Engineer: The target is a DUF3889 domain-containing protein from Paenibacillaceae, possibly just one domain of it.

Target sequence: MLWICCLSILASTAFARHPEPEPSYAKWGNMAVQETMKRYGFPIIDYLHVGRTYISARKAEEKFKLWLRKPDGKEFGVYVTIRFDPVTDRVETIGFEETNR

Starting antibody Fv: VH: DVQLQESGPSLVKPSQTLSLTCSVTGDSISSKAWSWIRKFPGNRLEYMGFVLKSGLALYNPSLKSRISITRDTSKNQYYLDLNSVTTEDTATYYCANIDLDYWGQGTLVTVSA VL: DIVLTQSPATLSVTPGNSVSLSCRASQSVRNVLHWYQQKSHESPRLLIKYASILQSGIPSRFSGSGSGTDFTLSINSVETEDFGMYFCQQGSSFPLTFGGGTKLEIK

The predicted pose of the binder on its target:
Amino acid sequence: MLWICCLSILASTAFARHPEPEPSYAKWGNMAVQETMKRYGFPIIDYLHVGRTYISARKAEEKFKLWLRKPDGKEFGVYVTIRFDPVTDRVETIGFEETNR
Amino acid sequence: DVQLQESGPSLVKPSQTLSLTCSVTGDSISSKAWSWIRKFPGNRLEYMGFVLKSGLALYNPSLKSRISITRDTSKNQYYLDLNSVTTEDTATYYCANIDLDYWGQGTLVTVSA
Amino acid sequence: DIVLTQSPATLSVTPGNSVSLSCRASQSVRNVLHWYQQKSHESPRLLIKYASILQSGIPSRFSGSGSGTDFTLSINSVETEDFGMYFCQQGSSFPLTFGGGTKLEIK
């Protein structure tokens, strides 16, 4: 009786959640989100990891597209480009490019 | 209309992990971003963090590495895990959308020995 | 973190009178300041977004003003259903923060 209750509780807990793993680019995504909120002050409503590009052995870019909602309800996109040294992970620049999409 | 409903234990012992579920109806959680907020005794509200459509989560630094916000899109649910709780984590916990205009009803969680 | 200071902590008013609730930010939040009402045993209800934009379904006796660091929620001719807690919230910087609240109560 108690063992069956414990197994039911454990089985229920084990199947209650199947969380998605954190994306491998999460560190850079978190930075992109925080810097965009700081710059614009609008809620970020959507997010896309565009990808990483290697410019040279010591220069890489992580690029994200974020969607923001303005006070009038209209949405716009911002490309956020983080340029960094892929050997040290030291950030050099963070660039923003607005888009209507 | 979007509806959110918190569920989980009402009593958690110190040092344990507080685990809550938000069930969402009327929208797909994979198409939106979602938040957790808590209200302490004495009416102090604290924004805990959010999870975006991509699964990227951002947390209030006050919670450091104790917090995890995750989701299961197949169940249309997202989750709060807060580990190593103390009596100071006693609060009413709310799930909400990222715009904070749709809120769940809230669930009181008491942390007590 | 951006600290929001609401005053007064408690405001006693006779129904029919008008009131103003204050929210002051520790640094500029531009216009990214929102107002919520929370009655006993209810979830927060959004009243005003972006300092002054009245939300759908909210009575016109509610209005908001201010920018930068100083914000005001005004209620013309307070009704009995208006009593409860009022919170301001900034969305300019993460983490998002709330004010300590103003309790609006019957005099």

Analyst: Every structure and binding outcome here is computed, not measured in an experiment.

Engineer: Numbering each chain sequentially, light-chain V32 in CDR-L1 touches target G41. Should I prioritize V to H at position 32?

Analyst: No, predicted binding falls. The mutant has no reliable modelled pose, so its contacts are unknown. Glycine exposes the target's backbone, which may suit compact valine better than a larger, polar ring.

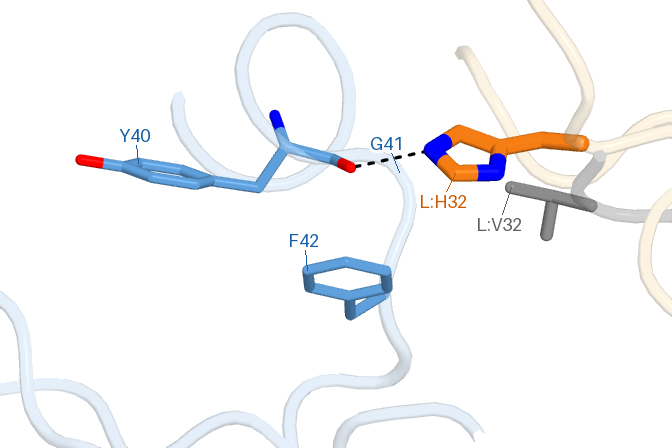
Light-chain V to H at position 32 near target Y40, G41 and F42, with the old side chain gray, the new one orange and the target's residues blue. The close-ups each come from a single predicted structure, whose polar contacts are dashed; only those that persist from model to model count as bonds in the text.

Engineer: Light-chain Y50 in CDR-L2 rests against target F42 and P71. Does binding survive Y to F at position 50?

Analyst: Yes, it is predicted to stay about the same, and the parent sequence stands. Phenylalanine keeps target P71 and meets P43 instead of F42. The hydroxyl appears dispensable.

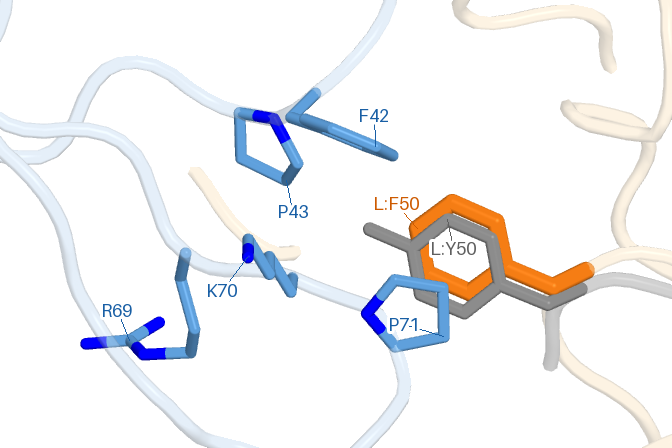
Light-chain Y to F at position 50, with target F42, P43 and P71.

Engineer: Heavy-chain L56 in CDR-H2 contacts target Y47. Does L to E at position 56 bind more tightly or more loosely?

Analyst: More loosely, in the prediction, with no trustworthy pose. Burying a charge against an aromatic ring probably costs more than burying leucine.

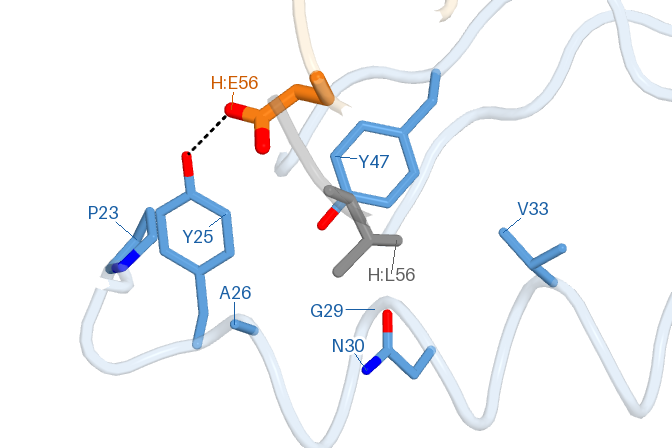
Heavy-chain L to E at position 56, with target N30, V33 and Y47.

Engineer: Heavy-chain K53 in CDR-H2 forms a salt bridge with target D46. Should I prioritize K to Y at position 53?

Analyst: There is no particular reason to; predicted binding is about unchanged, so lysine stays. Tyrosine lies against target D46 without the salt bridge, suggesting that the charge pair adds little.

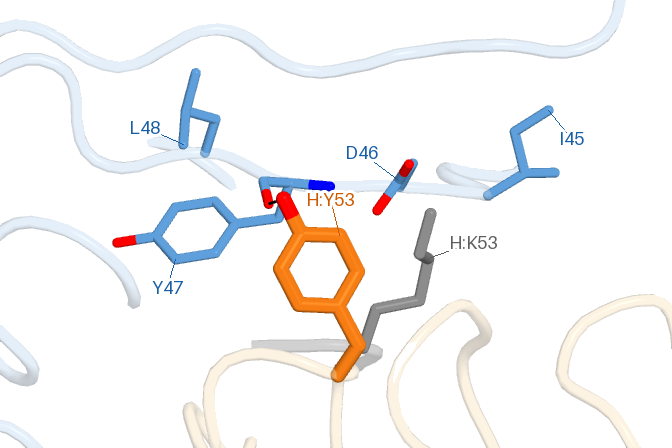
Heavy-chain K to Y at position 53, with target I45, D46 and Y47.

Engineer: Light-chain G91 in CDR-L3 only grazes target G41. Does binding survive G to E at position 91?

Analyst: No, predicted binding weakens greatly, and no dependable pose emerges. There may be no room for a charged side chain, or the loop may need glycine's flexibility.

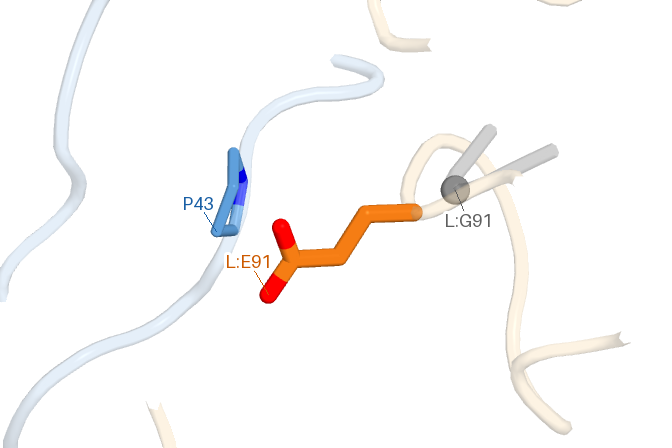
Light-chain G to E at position 91, with target P43.

Engineer: Back at heavy-chain K53, which pairs with target D46, is K to S at position 53 tighter or looser?

Analyst: Neither; it is expected to bind about as well, and the parent sequence stays. Serine hydrogen-bonds to target D46. With lysine, tyrosine and serine all comparable, this position seems tolerant of both size and loss of charge.

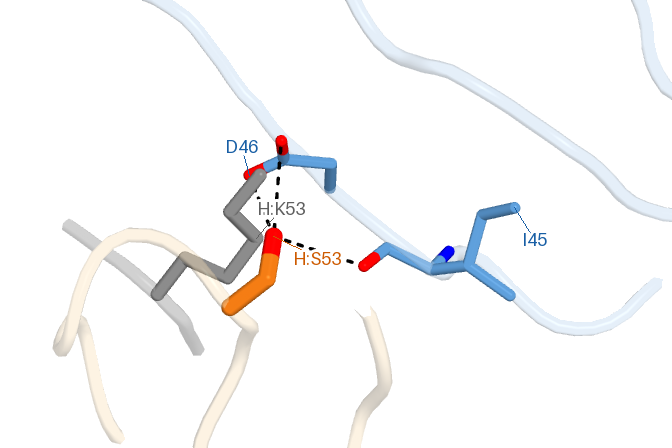
Heavy-chain K to S at position 53, with target I45 and D46.

Engineer: Heavy-chain S54 in CDR-H2 sits against target Y47. Should I prioritize S to I at position 54?

Analyst: No, computed binding falls, and the mutant's placement is uncertain. Isoleucine branches close to the backbone and its side chain cannot hydrogen-bond, either of which might suit this spot poorly.

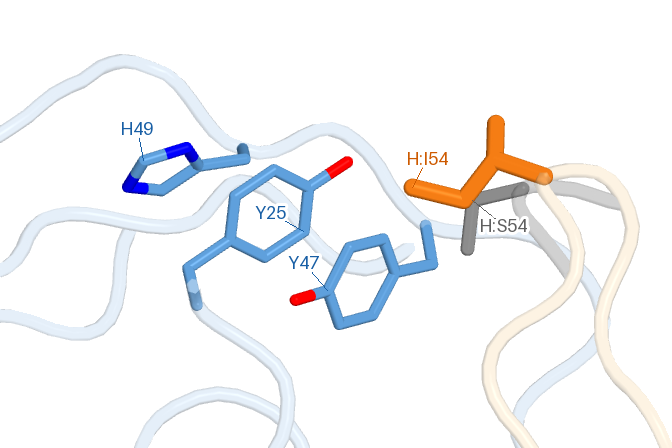
Heavy-chain S to I at position 54, with target Y25, Y47 and H49.

Engineer: Light-chain Y50 still meets target F42 and P71. Does binding survive Y to D at position 50?

Analyst: No, it is predicted to weaken sharply. There is no reliable pose to inspect, but a short, charged side chain is probably a poor replacement for a ring against these nonpolar residues.

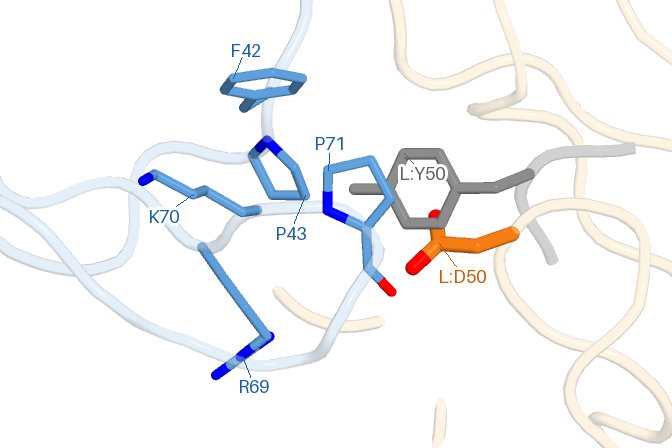
Light-chain Y to D at position 50, with target F42, P43 and P71.

Engineer: At that same light-chain contact with target F42 and P71, is Y to T at position 50 tighter or looser?

Analyst: Looser in the prediction, though less severely than aspartate, and again the pose is unresolved. Threonine is uncharged, so charge is unlikely to be the whole problem. Only phenylalanine matches tyrosine, which points to a need for a broad aromatic surface.

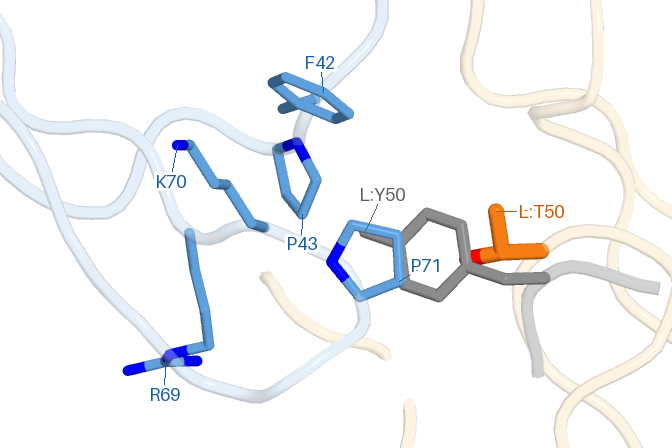
Light-chain Y to T at position 50, with target F42, P43 and P71.

Engineer: Heavy-chain D99 in CDR-H3 makes a salt bridge with target R69. Should I prioritize D to Y at position 99?

Analyst: Yes, predicted binding rises, and this mutant becomes the parent sequence. Tyrosine lies against target P43, I45 and R69 and hydrogen-bonds to that arginine. Elsewhere, heavy-chain S54 gains a backbone hydrogen bond to target D46. The ring likely helps by covering nonpolar surface that aspartate leaves unused, while keeping a polar link.

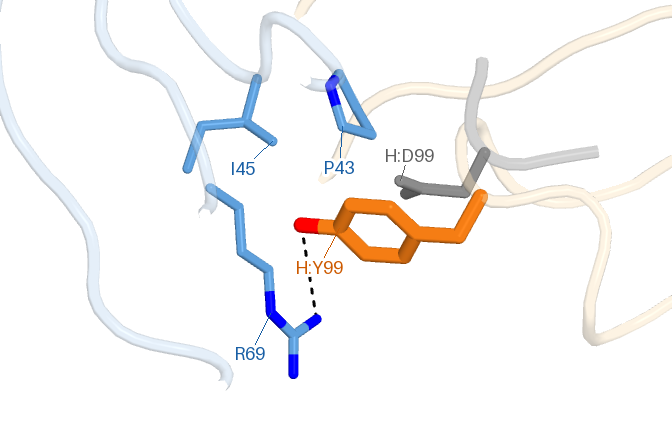
Heavy-chain D to Y at position 99, with target P43, I45 and R69.

Engineer: Heavy-chain L52 in CDR-H2 now nestles against target I44 and I45. Does binding survive L to F at position 52?

Analyst: No, modelled binding weakens, so leucine stays. Phenylalanine keeps those contacts and reaches target V33, D46 and Y47. However, heavy-chain F50 loses target V33, and heavy-chain S54 no longer rests against target Y47. The larger ring seems to gain its contacts at its neighbours' expense.

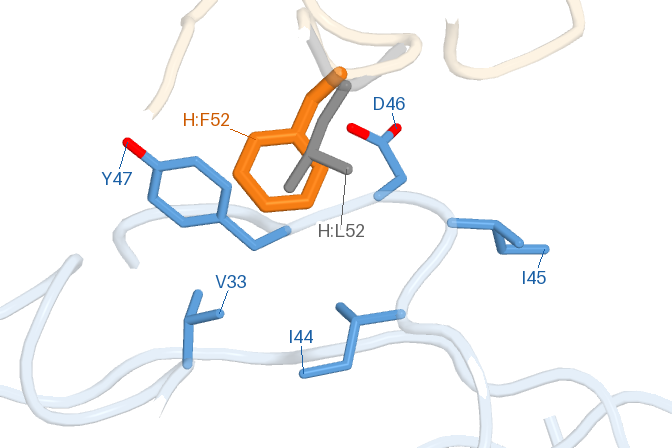
Heavy-chain L to F at position 52, with target V33, I44, I45, D46 and Y47.

Engineer: Light-chain S92 in CDR-L3 just brushes target M37 and K38. Is S to L at position 92 tighter or looser?

Analyst: Tighter, by prediction, and the substitution joins heavy-chain Y99 in the parent sequence. Leucine settles against target K38 in the helix. Lysine has a long hydrocarbon stem below its charged tip, which leucine can probably cover better than serine.

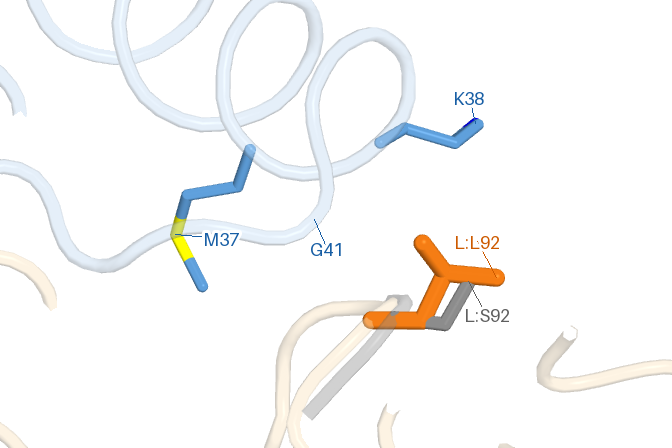
Light-chain S to L at position 92, with target M37, K38 and G41.

Engineer: Heavy-chain Y99 contacts target P43, I45 and R69. Should I prioritize Y to E at position 99?

Analyst: No, predicted binding falls, and tyrosine stays. Glutamate restores a salt bridge with target R69 but gives up P43 and I45. Both acidic residues trail tyrosine, suggesting that covering this patch matters more than matching its charge.

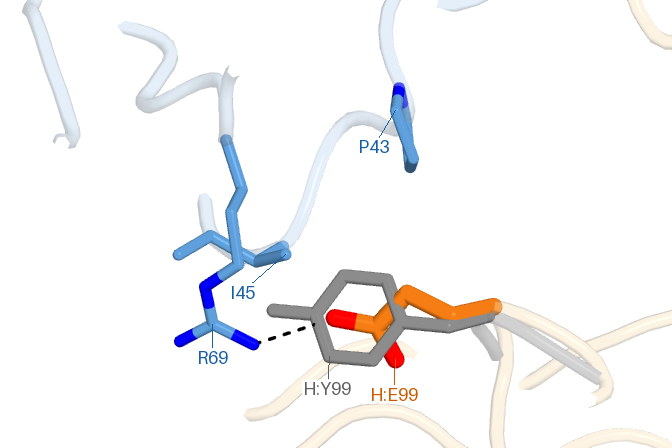
Heavy-chain Y to E at position 99, with target P43, I45 and R69.

Engineer: Heavy-chain L56 still touches target Y47. Does binding survive L to F at position 56?

Analyst: Yes, and it is predicted to improve, making this the new parent sequence. Phenylalanine keeps target Y47 and extends to G29, N30 and V33 in the helix. Heavy-chain S54 gains a hydrogen bond to the backbone of target Y47, and light-chain F94 meets target M37. In exchange, heavy-chain F50 loses target V33, heavy-chain L52 loses target Y47, and the heavy-chain K53 salt bridge goes. A nonpolar ring spanning helix and strand plausibly outweighs those losses, which also fits glutamate's poor showing here.

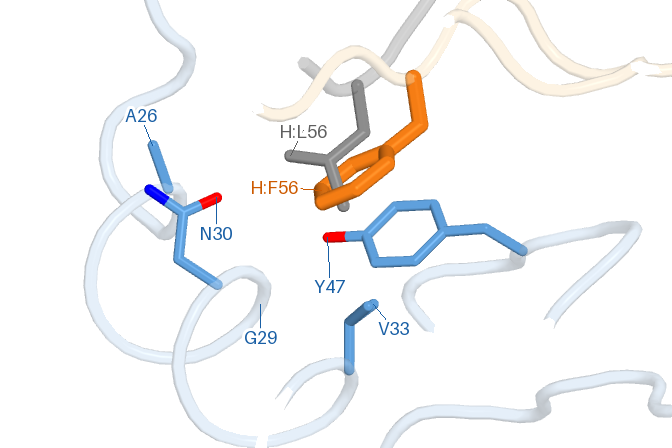
Heavy-chain L to F at position 56, with target G29, N30, V33 and Y47.

Engineer: Heavy-chain S54 now has a backbone hydrogen bond with target D46 and another bond to the backbone of target Y47. Is S to R at position 54 tighter or looser?

Analyst: Neither; predicted binding is similar, so serine stays. Arginine keeps the bond to target Y47 and lies along D46, forming a salt bridge. Since this long side chain is tolerated, isoleucine's earlier trouble may reflect branching or lack of polarity more than size.

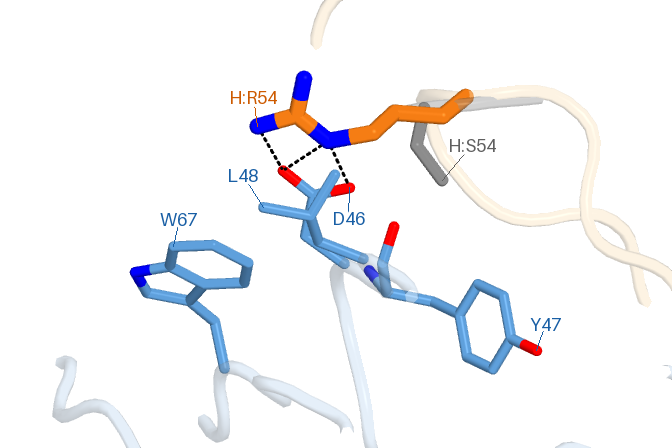
Heavy-chain S to R at position 54, with target D46, Y47 and W67.

Engineer: Heavy-chain L52 now contacts target I44, I45 and D46. Should I prioritize L to M at position 52?

Analyst: No, computed binding falls. Methionine keeps target D46 and reaches V33 and Y47, but leaves I44 and I45. Heavy-chain F56 also loses target V33, and heavy-chain L58 loses target Q34. Like phenylalanine here, it seems to disturb neighbouring contacts that leucine's shape accommodates.

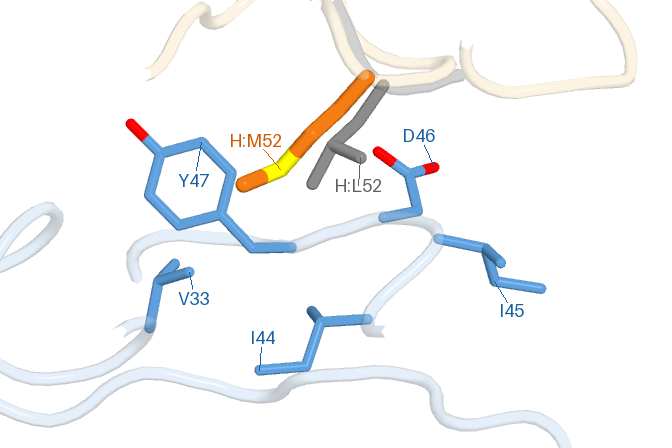
Heavy-chain L to M at position 52, with target V33, I44, I45, D46 and Y47.

Engineer: Which design comes out best overall?

Analyst: The one combining heavy-chain D to Y at position 99, heavy-chain L to F at position 56 and light-chain S to L at position 92. It is predicted to bind far better than the starting design, with a confidently modelled interface.

Final design: VH: DVQLQESGPSLVKPSQTLSLTCSVTGDSISSKAWSWIRKFPGNRLEYMGFVLKSGFALYNPSLKSRISITRDTSKNQYYLDLNSVTTEDTATYYCANIYLDYWGQGTLVTVSA VL: DIVLTQSPATLSVTPGNSVSLSCRASQSVRNVLHWYQQKSHESPRLLIKYASILQSGIPSRFSGSGSGTDFTLSINSVETEDFGMYFCQQGLSFPLTFGGGTKLEIK

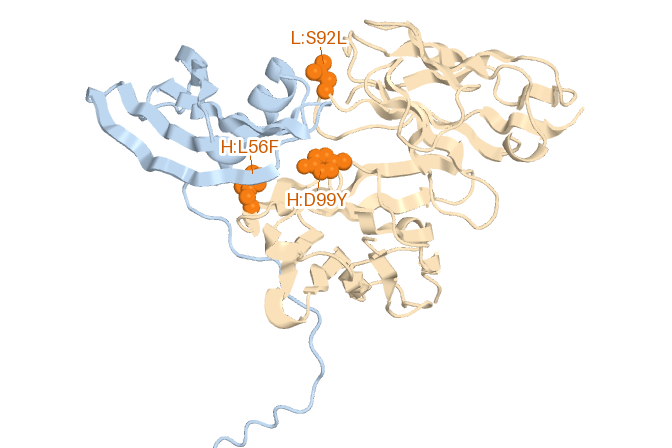
The whole final complex, with the target pale blue, the binder pale orange and the side chains that differ from the start as orange spheres.

Engineer: What does this target want from a binder?

Analyst: The predictions favor well-fitted aromatic and nonpolar side chains. They prefer tyrosine at heavy-chain 99 over target P43, I45 and R69, phenylalanine at heavy-chain 56 between the target's helix and Y47, and an aromatic ring at light-chain 50 beside target P71. Leucine suits both heavy-chain 52, against target I44 and I45, and light-chain 92, against target K38.

Near target D46, heavy-chain 53 is permissive, and heavy-chain 54 accepts polar serine or arginine. Other modelled contacts, including heavy-chain Y79 and D81 with target R17 and light-chain R30 with the backbone of target K38 and R39, are untested by substitution.

The predictions favor keeping valine at light-chain 32 and glycine at light-chain 91. They disfavor acidic residues at heavy-chain 56 and 99 and light-chain 50 and 91, isoleucine at heavy-chain 54, and longer or bulkier residues at heavy-chain 52. None of the salt bridges introduced here improves predicted binding, so shape and surface coverage appear to be the better guide.